Student: The target is a transcriptional repressor from Bacillota: MERRMTRQRRLILDAVNSTTGHPTADMVYRMLQERGTGIGLATVYRNLNYLAEEGVIRKVTTPHSSDHFDGDTRPHYHAVCQSCGEVADVFLEPEGALIRRAEEACGYQLRSHEVIFYGLCKKCRDKINGGN

The starting binder is an antibody Fv: VH: QVQLTESGPGLVAPSQSLSITCTVSGFSLTDYIIHWVRQPPGKGLEWLVVIWAEDEKDYNSALKSRLSISKDNSKSQVFLKMNSLQTDDTAMYYCAREFRFDYWGQGTTLTVSS VL: DIELTQSPATLSVTPGDSVSLSCRASQSIGRLLHWYQQKSHESPRLLIKYAKRLLSGIPSRFSGSGSGTDFTLSINSVETEDFGMYFCQQSFTTPSTFGGGTKLEIK

Backbone model:
């Protein structure tokens, strides 16, 4: 495993870790541009994917949207607001029984799982449902 | 096992130069970041400089004109040089590794006195 | 330079008490704030990085919170080994800076 921590790579990592918002590569690029770093978008993208491959950050893939990056690599789940696209952490312990039950159901040896909840964030929920 | 050890002259006269060495083991300087931080007696911590894995450097702007940093990857050593020493440069000087695990050396005392 | 203001300067408690230490940044630094413990005659020890991520081997009674400008280190049920100095550090911009520290001492 390569562990070369260049200045550019550290700045990209810190941008991911500076927010709870699970940024996309474009968001990380904009954060770095606002700070005057001069790091190009292609470099940001390569380093984010590299850091995710190395397990330093987690890539969160959702249907129909750009990949998001999460600096917290602890096992946890995510929730996506269907109205605004916001992604939030759901800190429930991953269900070990769920994996074992899924292995029994499909016969695969399962090595990982992801759970993505879909619904409305508080702001969108209050805006939409509060008008009831 | 990760280890950092500072070594320096201990006592230096005012107006002279300081050279402190941080010797590391258990990791490669090509992969990790080294910081220098000092702590005057009974006071807080002051960040001095960082040397990145690819030899880029960032300095404390208040001290930049007096500081230089370099490293020798083959010897696993980082060198801090500070010019024009004054008595208020008296402090404990630490090197520290950043990223994944925080490791600090035990520090080396510099006293600047006649 | 980003100033970090820690309060209180000294906190005197009895073992078993729960405490909170404050660090305030002069501008928003996101979550790029880190907490260190320094016992007498020892090097600083990183406790928490990125505001709330506890390092491996640090007791779970330590926790961190906050983002932007206001940050808190909490110790639930202080133990005798917890007494010492606590510093916050920002890594948002250069130069990296430390707060002035909070001394946690036995009452």
């Amino acid at each position: 495993m390569e562990r070369r921590m260049t200045r550019q790579r550290r700045l990209i990592l810190d941008a991911v870790n500076s927010t709870t918002g699970h940024p996309t590569a474009d968001m990380v690029y904009r954060m770095l541009q606002e700070r005057g770093t001069g790091i190009g978008l292609a470099t940001v993208y390569r380093n984010l994917n590299y850091l995710a491959e190395e397990g330093v950050i987690r890539k969160v893939t959702t249907p129909h949207s750009s990949d998001h990056f999460d600096g917290d690599t602890r096992p946890h789940y995510h929730a996506v607001c269907q109205s605004c696209g916001e992604v939030a952490d759901v800190f429930l312990e991953p269900e070990g029984a769920l994996i074992r039950r899924a292995e029994e159901a499909c016969g695969y040896q399962l090595r990982s799982h992801e759970v993505i909840f879909y619904g409305l964030c508080k702001k969108c929920r209050d805006k939409i449902n509060g008008g009831n | 096992q990760v280890q950092l050890t500072e070594s320096g002259p201990g006592l230096v006269a005012p107006s002279q130069s300081l050279s402190i060495t941080c010797t590391v083991s258990g990791f490669s300087l090509t992969d990790y970041i080294i910081h220098w931080v000092r702590q005057p007696p009974g006071k807080g911590l002051e960040w001095l400089v960082v040397i990145w894995a690819e030899d880029e450097k960032d300095y404390n702007s208040a001290l930049k004109s007096r500081l230089s940093i370099s490293k020798d990857n083959s010897k696993s050593q980082v060198f801090l040089k500070m010019n024009s020493l004054q008595t208020d440069d008296t402090a404990m000087y630490y090197c520290a590794r950043e990223f994944r695990f925080d490791y600090w050396g035990q520090g080396t005392t510099l006293t600047v006195s006649s | 330079d980003i100033e970090l203001t820690q309060s209180p300067a000294t906190l005197s408690v009895t073992p078993g008490d729960s405490v909170s230490l404050s660090c305030r940044a002069s501008q928003s630094i996101g979550r790029l704030l880190h907490w260190y413990q320094q016992k007498s005659h020892e090097s600083p020890r990183l406790l928490i990085k990125y505001a709330k991520r506890l390092l491996s081997g640090i007791p779970s009674r330590f926790s961190g919170s906050g983002s932007g400008t206001d940050f808190t280190l909490s110790i639930n049920s202080v133990e005798t080994e917890d007494f010492g100095m606590y510093f916050c550090q920002q890594s948002f911009t250069t130069p990296s800076t430390f707060g002035g520290g909070t001394k946690l001492e036995i009452k």

Where do they meet?

Tutor: On helices bearing Arg7, Arg10, Leu11, Asp14, Asn17, Ser18, Glu34 and Arg35, and loops around Met5 and Thr19. Target residues have no prefix; H: and L: mark the heavy and light chains, each numbered sequentially. Structures and outcomes alike are computed, not measured in an assay.

Student: The first trial makes H:Y32D, H:E54D and H:F99S. H:Tyr32 has no stable contact, H:Glu54 meets Thr6 and the Arg7 backbone, and H:Phe99 rests against Leu13 and Val56. Does this favour binding or disfavour it?

Tutor: Favours it, by prediction, so this becomes the parent sequence. H:Asp32 stays free, H:Asp54 keeps only Thr6, and H:Ser99 hydrogen-bonds to Arg10. That bond may help, but no single mutation can be credited.

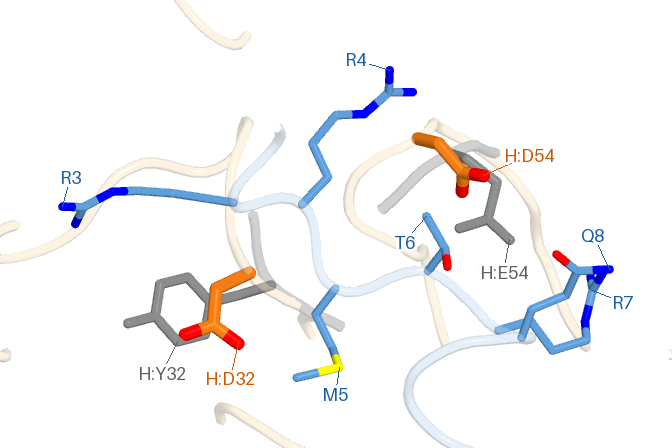
H:E54D and H:Y32D beside Arg3 through Gln8, with old side chains gray, new ones orange and target residues blue. Dashes in these pictures mark polar contacts in a single prediction; some don't hold up in repeat predictions, and the text doesn't count them.

Student: Next come H:T30I, L:L32Y and L:Y50H. H:Thr30 grazes Arg4, L:Leu32 contacts Asp14 and Ser18, and L:Tyr50 hydrogen-bonds to Asp14 and Asn17. Would they raise or lower binding?

Tutor: Lower it sharply, the prediction says. H:Ile30 still grazes Arg4 and L:Tyr32 adds Ala15 and Arg35, but L:His50 touches Asp14 and Asn17 without hydrogen bonds. Histidine may be too short to replace tyrosine's hydroxyl.

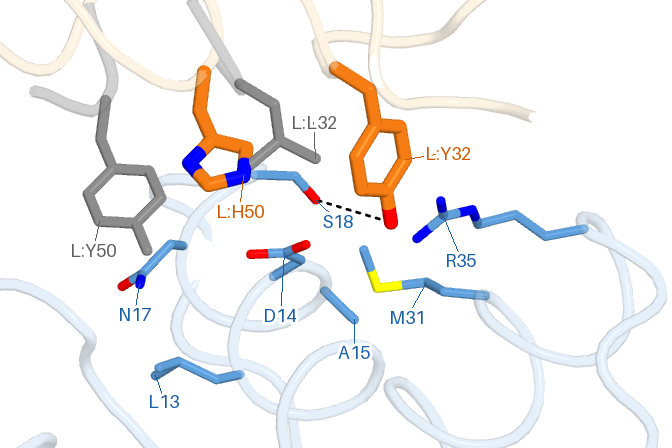
L:L32Y and L:Y50H near Asp14, Asn17, Ser18 and Arg35.

Student: H:Glu98 forms a salt bridge with Arg10, and L:Gly30 skims Ser18. How does the binder compare after H:E98D and L:G30R?

Tutor: It is predicted to bind better, and both carry forward. H:Asp98 keeps the bridge, while L:Arg30 lies against Ser18, plausibly supplying surface that glycine lacks.

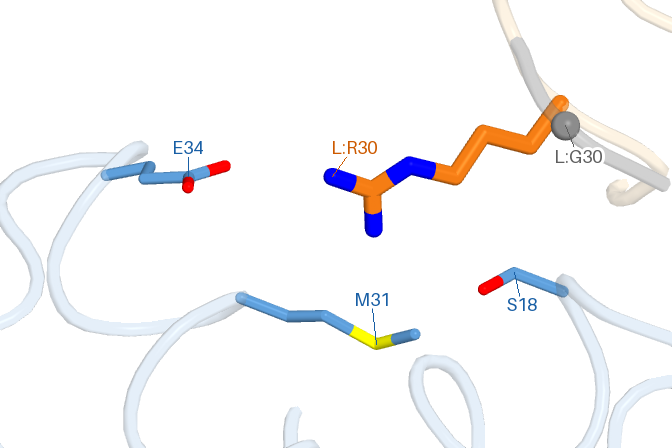
L:G30R with Ser18, Met31 and Glu34.

Student: Do H:D54R, H:R100L and L:Y50H favour binding or disfavour it? H:Asp54 touches Thr6, H:Arg100 sits near the like-charged Arg10, and L:Tyr50 now hydrogen-bonds to Arg10 and Asn17.

Tutor: They strongly disfavour predicted binding. No reliable placement emerges, so contacts cannot explain it, though H:Arg54 might be repelled by the arginines around Thr6.

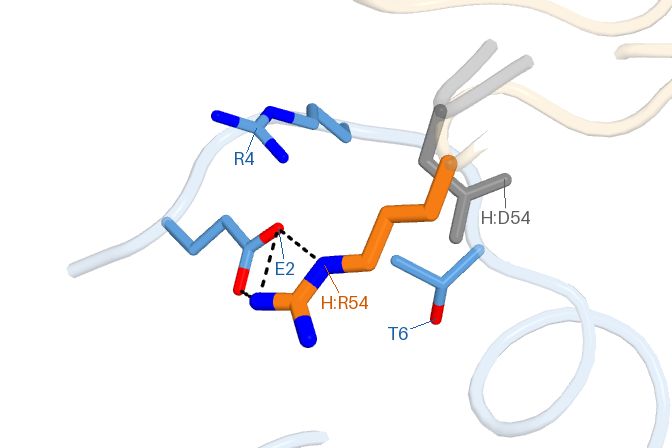
H:D54R near Glu2, Arg4 and Thr6, overlaid on the parent's pose.

Student: H:Ser99 leans on Arg10, H:Arg100 remains near it, and L:Arg31 spans Ser18 to Thr20. Would H:S99F, H:R100Y and L:R31N raise or lower binding?

Tutor: They are expected to raise it, giving a new parent sequence. The pose shifts: H:Phe99 covers Arg10, Leu11 and Asp14, L:Asn31 hydrogen-bonds to the Ser18 backbone, and H:Trp52 trades Thr6 for Leu11. H:Tyr100 has no lasting contact, but removing arginine may relieve repulsion. The restored phenylalanine has different partners than before, so its value may depend on its surroundings.

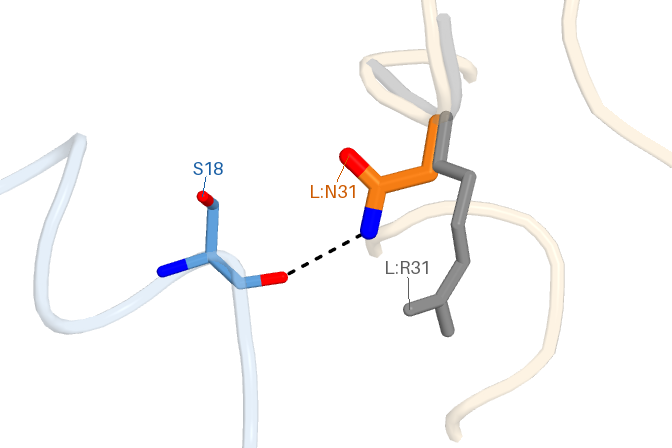
L:R31N beside Ser18, with the old binder overlaid on the new pose.

Student: How does binding compare following H:E56V, L:Y50F and L:S91N? H:Glu56 lies against Arg7, L:Tyr50 hydrogen-bonds to Asp14, and the L:Ser91 backbone bonds to Arg35.

Tutor: It is modelled as far worse, in a different pose. H:Val56 keeps Arg7, but L:Phe50 moves to Val56 and the L:Asn91 backbone to Arg10. Losing the hydroxyl that holds Asp14 may release the light chain.

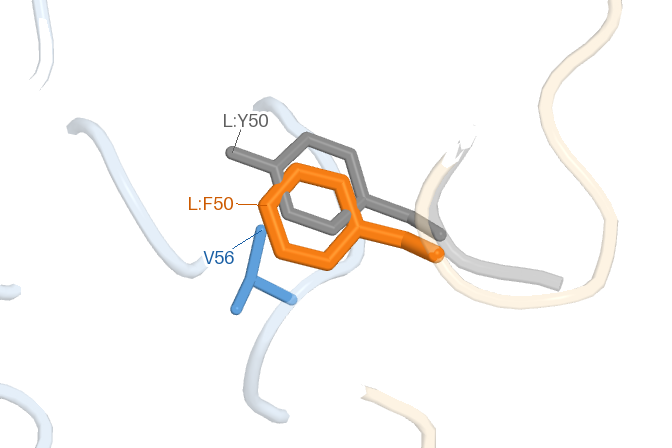
L:Y50F beside Val56, with the old binder overlaid on the new pose.

Student: Do L:Y50H, L:R53V and L:T93D favour binding or disfavour it? L:Tyr50 holds Asp14, L:Arg53 hydrogen-bonds to the Asn17 backbone, and L:Thr93 brushes Arg35.

Tutor: They heavily disfavour it, as computed. The binder sits differently, with L:His50 on Val56, L:Val53 unengaged and L:Asp93 just reaching Arg10. The lost bonds to Asp14 and Asn17 probably help orient the parent.

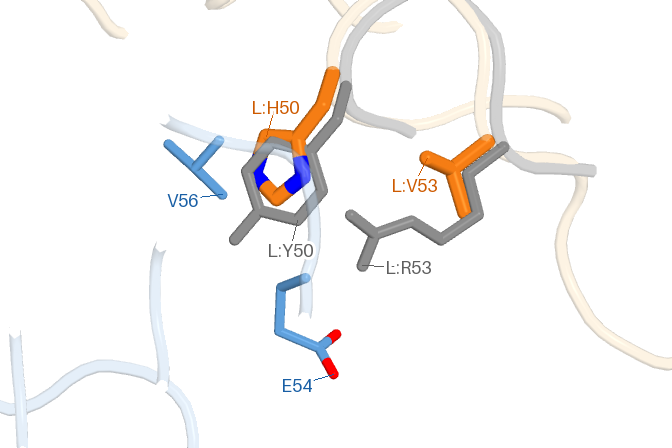
L:Y50H and L:R53V near the target's Glu54 and Val56, with the old binder overlaid on the new pose.

Student: H:Asp58 forms a salt bridge with Arg7, and L:Arg30 now forms one with Glu34. Would H:D58W and L:R30F raise or lower binding?

Tutor: Lower it greatly, by prediction. In a shifted pose, H:Trp58 covers Arg7, Arg10 and Leu11, and L:Phe30 meets Asn17 and Gly71. Aromatic contact apparently cannot replace the charge pairs.

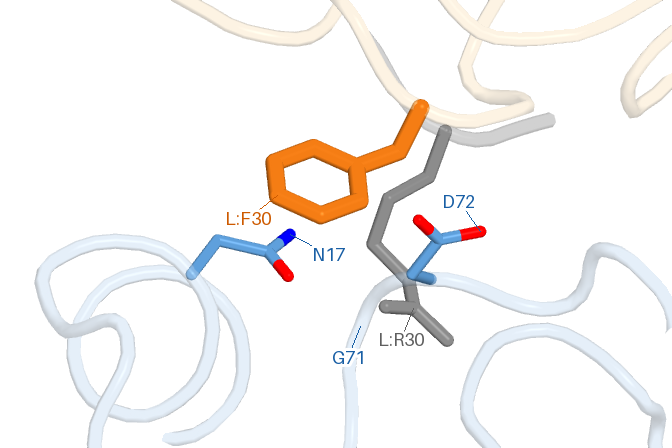
L:R30F near Asn17, Gly71 and Asp72, with the old binder overlaid on the new pose.

Student: How does the binder compare after H:D54E and H:F99W? H:Asp54 touches Thr6 and hydrogen-bonds to the Arg7 backbone; H:Phe99 covers Arg10, Leu11 and Asp14.

Tutor: It is expected to bind much worse. The pose changes, H:Glu54 only grazes Arg7 and Gln8, and H:Trp99 keeps just Arg10. Both mutations preserve chemical class but add size, which suggests a tight fit.

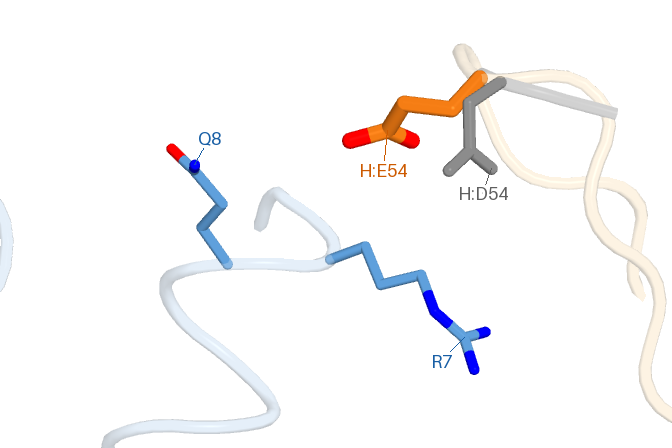
H:D54E near Arg7 and Gln8, with the old binder overlaid on the new pose.

Student: H:Glu56 contacts Arg7, and L:Phe92 rests on Glu34 and Arg35. Do H:E56Y and L:F92D favour binding or disfavour it?

Tutor: They strongly disfavour modelled binding, leaving no trustworthy pose to inspect. Conceivably, aspartate gives up the ring's packing while bringing negative charge towards Glu34.

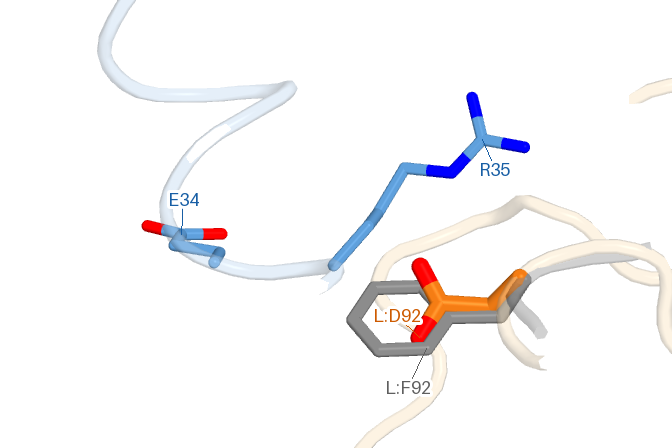
L:F92D near Glu34 and Arg35, overlaid on the parent's pose.

Student: Would H:D54Y and L:F92I raise or lower binding? They replace the aspartate at Thr6 and Arg7, and that same ring at Glu34 and Arg35.

Tutor: A steep drop is predicted, and the new contacts are uncertain. Tyrosine may crowd the aspartate's spot, or branched isoleucine may be a poor substitute for a flat ring.

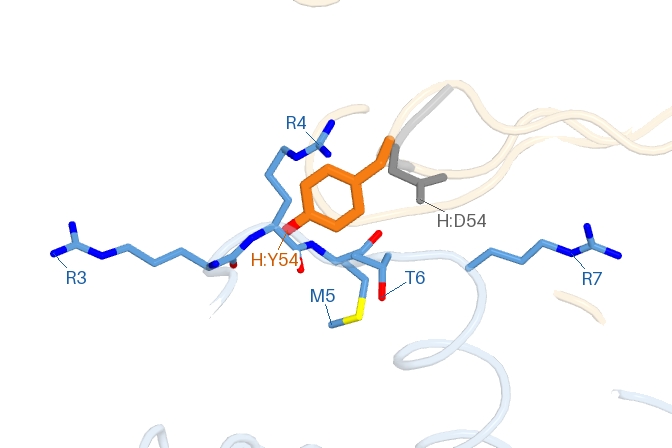
H:D54Y beside Arg3 through Arg7, overlaid on the parent's pose.

Student: H:Asp98 pairs with Arg10, L:Asn31 bonds to the Ser18 backbone, and L:Tyr50 to Asp14. How does binding compare following H:D98Q, L:N31D and L:Y50T?

Tutor: It is computed to be far weaker. H:Gln98 offers Arg10 only a hydrogen bond, L:Asp31 disengages, and L:Thr50 touches just Ser18. Weakening several polar links together is the likely cost.

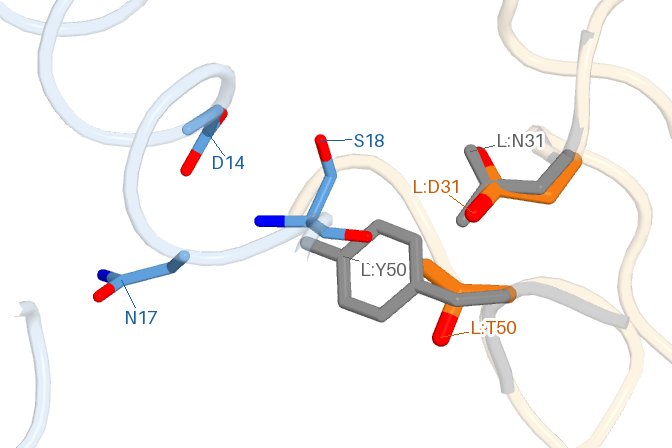
L:Y50T and L:N31D with Asp14, Asn17 and Ser18.

Student: Do L:R53G, L:S91R and L:T93H favour binding or disfavour it? L:Arg53 bonds to the Asn17 backbone, the L:Ser91 backbone bonds to Arg35, and L:Thr93 skims Arg35.

Tutor: They disfavour it in the prediction, though less severely. L:Arg91 keeps the backbone bond, and L:His93 contacts Arg35 and bonds to the Glu34 backbone. L:Gly53 loses Asn17, which may outweigh those gains.

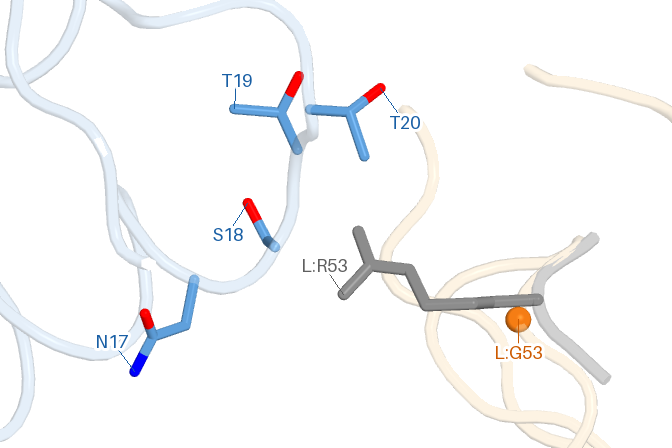
L:R53G beside Asn17 through Thr20.

Student: L:Arg30 pairs with Glu34, L:Asn31 holds Ser18, and L:Phe92 covers Glu34 and Arg35. Would L:R30D, L:N31Y and L:F92W raise or lower binding?

Tutor: Lower it a great deal, as modelled. The pose shifts, with L:Asp30 on Ser18, L:Tyr31 along Ser18 to Thr20, and L:Trp92 on Arg35. None holds Glu34, perhaps because the reversed charge repels it.

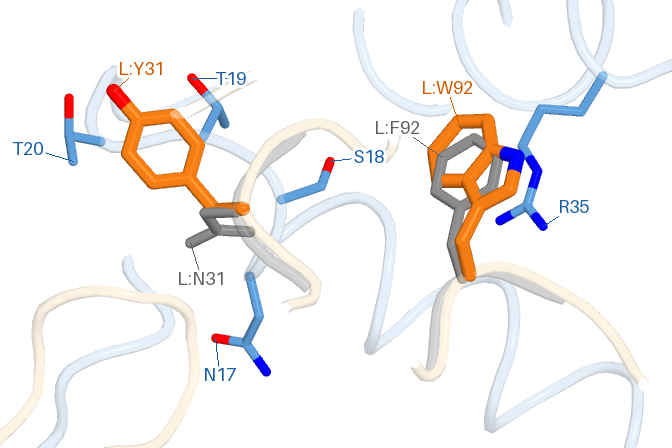
L:N31Y and L:F92W near Asn17 through Thr20 and Arg35, with the old binder overlaid on the new pose.

Student: How does the binder compare after H:D31N, H:I33M and H:W52R? H:Asp31 brushes Met5 and Arg10, H:Ile33 brushes Arg10, and H:Trp52 lies across Arg7, Arg10 and Leu11.

Tutor: Predicted binding is far worse, with no dependable pose. An aromatic face suits arginine neighbours, whereas another arginine would presumably repel them.

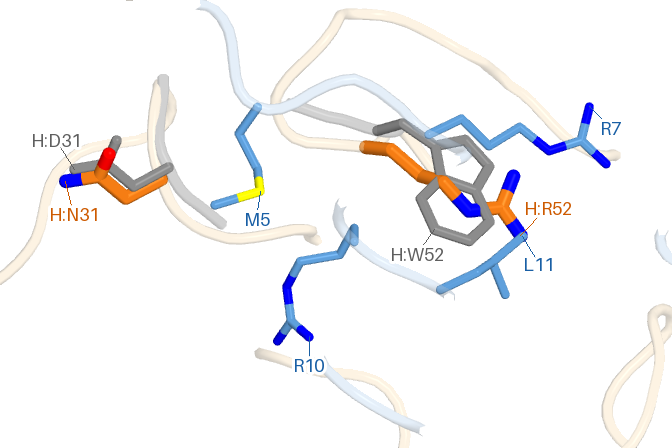
H:W52R and H:D31N near Met5, Arg7, Arg10 and Leu11, overlaid on the parent's pose.

Student: Do H:D54R and H:F99Y favour binding or disfavour it? H:Asp54 meets Thr6 and Arg7, and H:Phe99 meets Arg10, Leu11 and Asp14.

Tutor: They sharply disfavour computed binding, and the placement is unresolved. Positive charge near Arg7 or an added hydroxyl near Leu11 could be responsible.

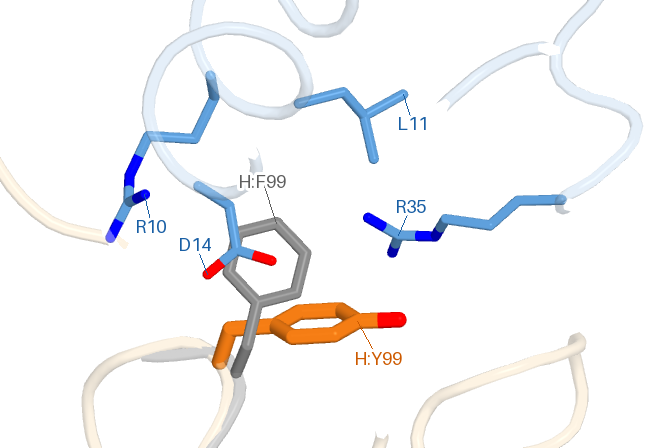
H:F99Y near Arg10, Leu11, Asp14 and Arg35, overlaid on the parent's pose.

Student: Which design is best overall?

Tutor: The parent sequence from the fifth trial, predicted to bind far better than the start, with a confidently modelled interface. It carries H:Y32D, H:E54D, H:E98D, H:R100Y, L:G30R and L:R31N: VH: QVQLTESGPGLVAPSQSLSITCTVSGFSLTDDIIHWVRQPPGKGLEWLVVIWADDEKDYNSALKSRLSISKDNSKSQVFLKMNSLQTDDTAMYYCARDFYFDYWGQGTTLTVSS VL: DIELTQSPATLSVTPGDSVSLSCRASQSIRNLLHWYQQKSHESPRLLIKYAKRLLSGIPSRFSGSGSGTDFTLSINSVETEDFGMYFCQQSFTTPSTFGGGTKLEIK

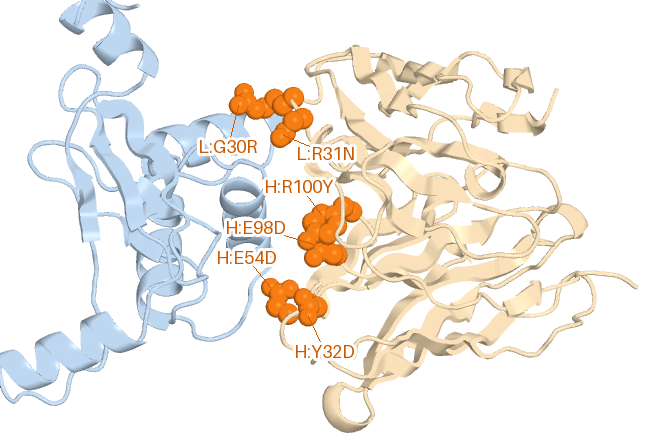
The final complex, with the target pale blue, the binder pale orange and side chains that differ from the start as orange spheres.

Student: What does this target want from a binder?

Tutor: Around Arg7, Arg10 and Leu11, the predictions favour short acids and fitted aromatics: H:Asp58 and H:Asp98 for salt bridges, H:Asp54 for the Arg7 backbone, and H:Trp52 and H:Phe99 for packing, with a neutral residue at H:100. On the light chain they favour the L:Tyr50 hydroxyl at Asp14, hydrogen bonds from L:Asn31 and L:Arg53 to the target's backbone, positive L:Arg30 opposite Glu34, and L:Phe92 across Glu34 and Arg35.

They argue against adding arginine near the basic patch, placing acids near Glu34, exchanging salt bridges for bulk, enlarging H:Asp54 or H:Phe99, and replacing L:Tyr50. Because every trial combines mutations, each preference remains an inference.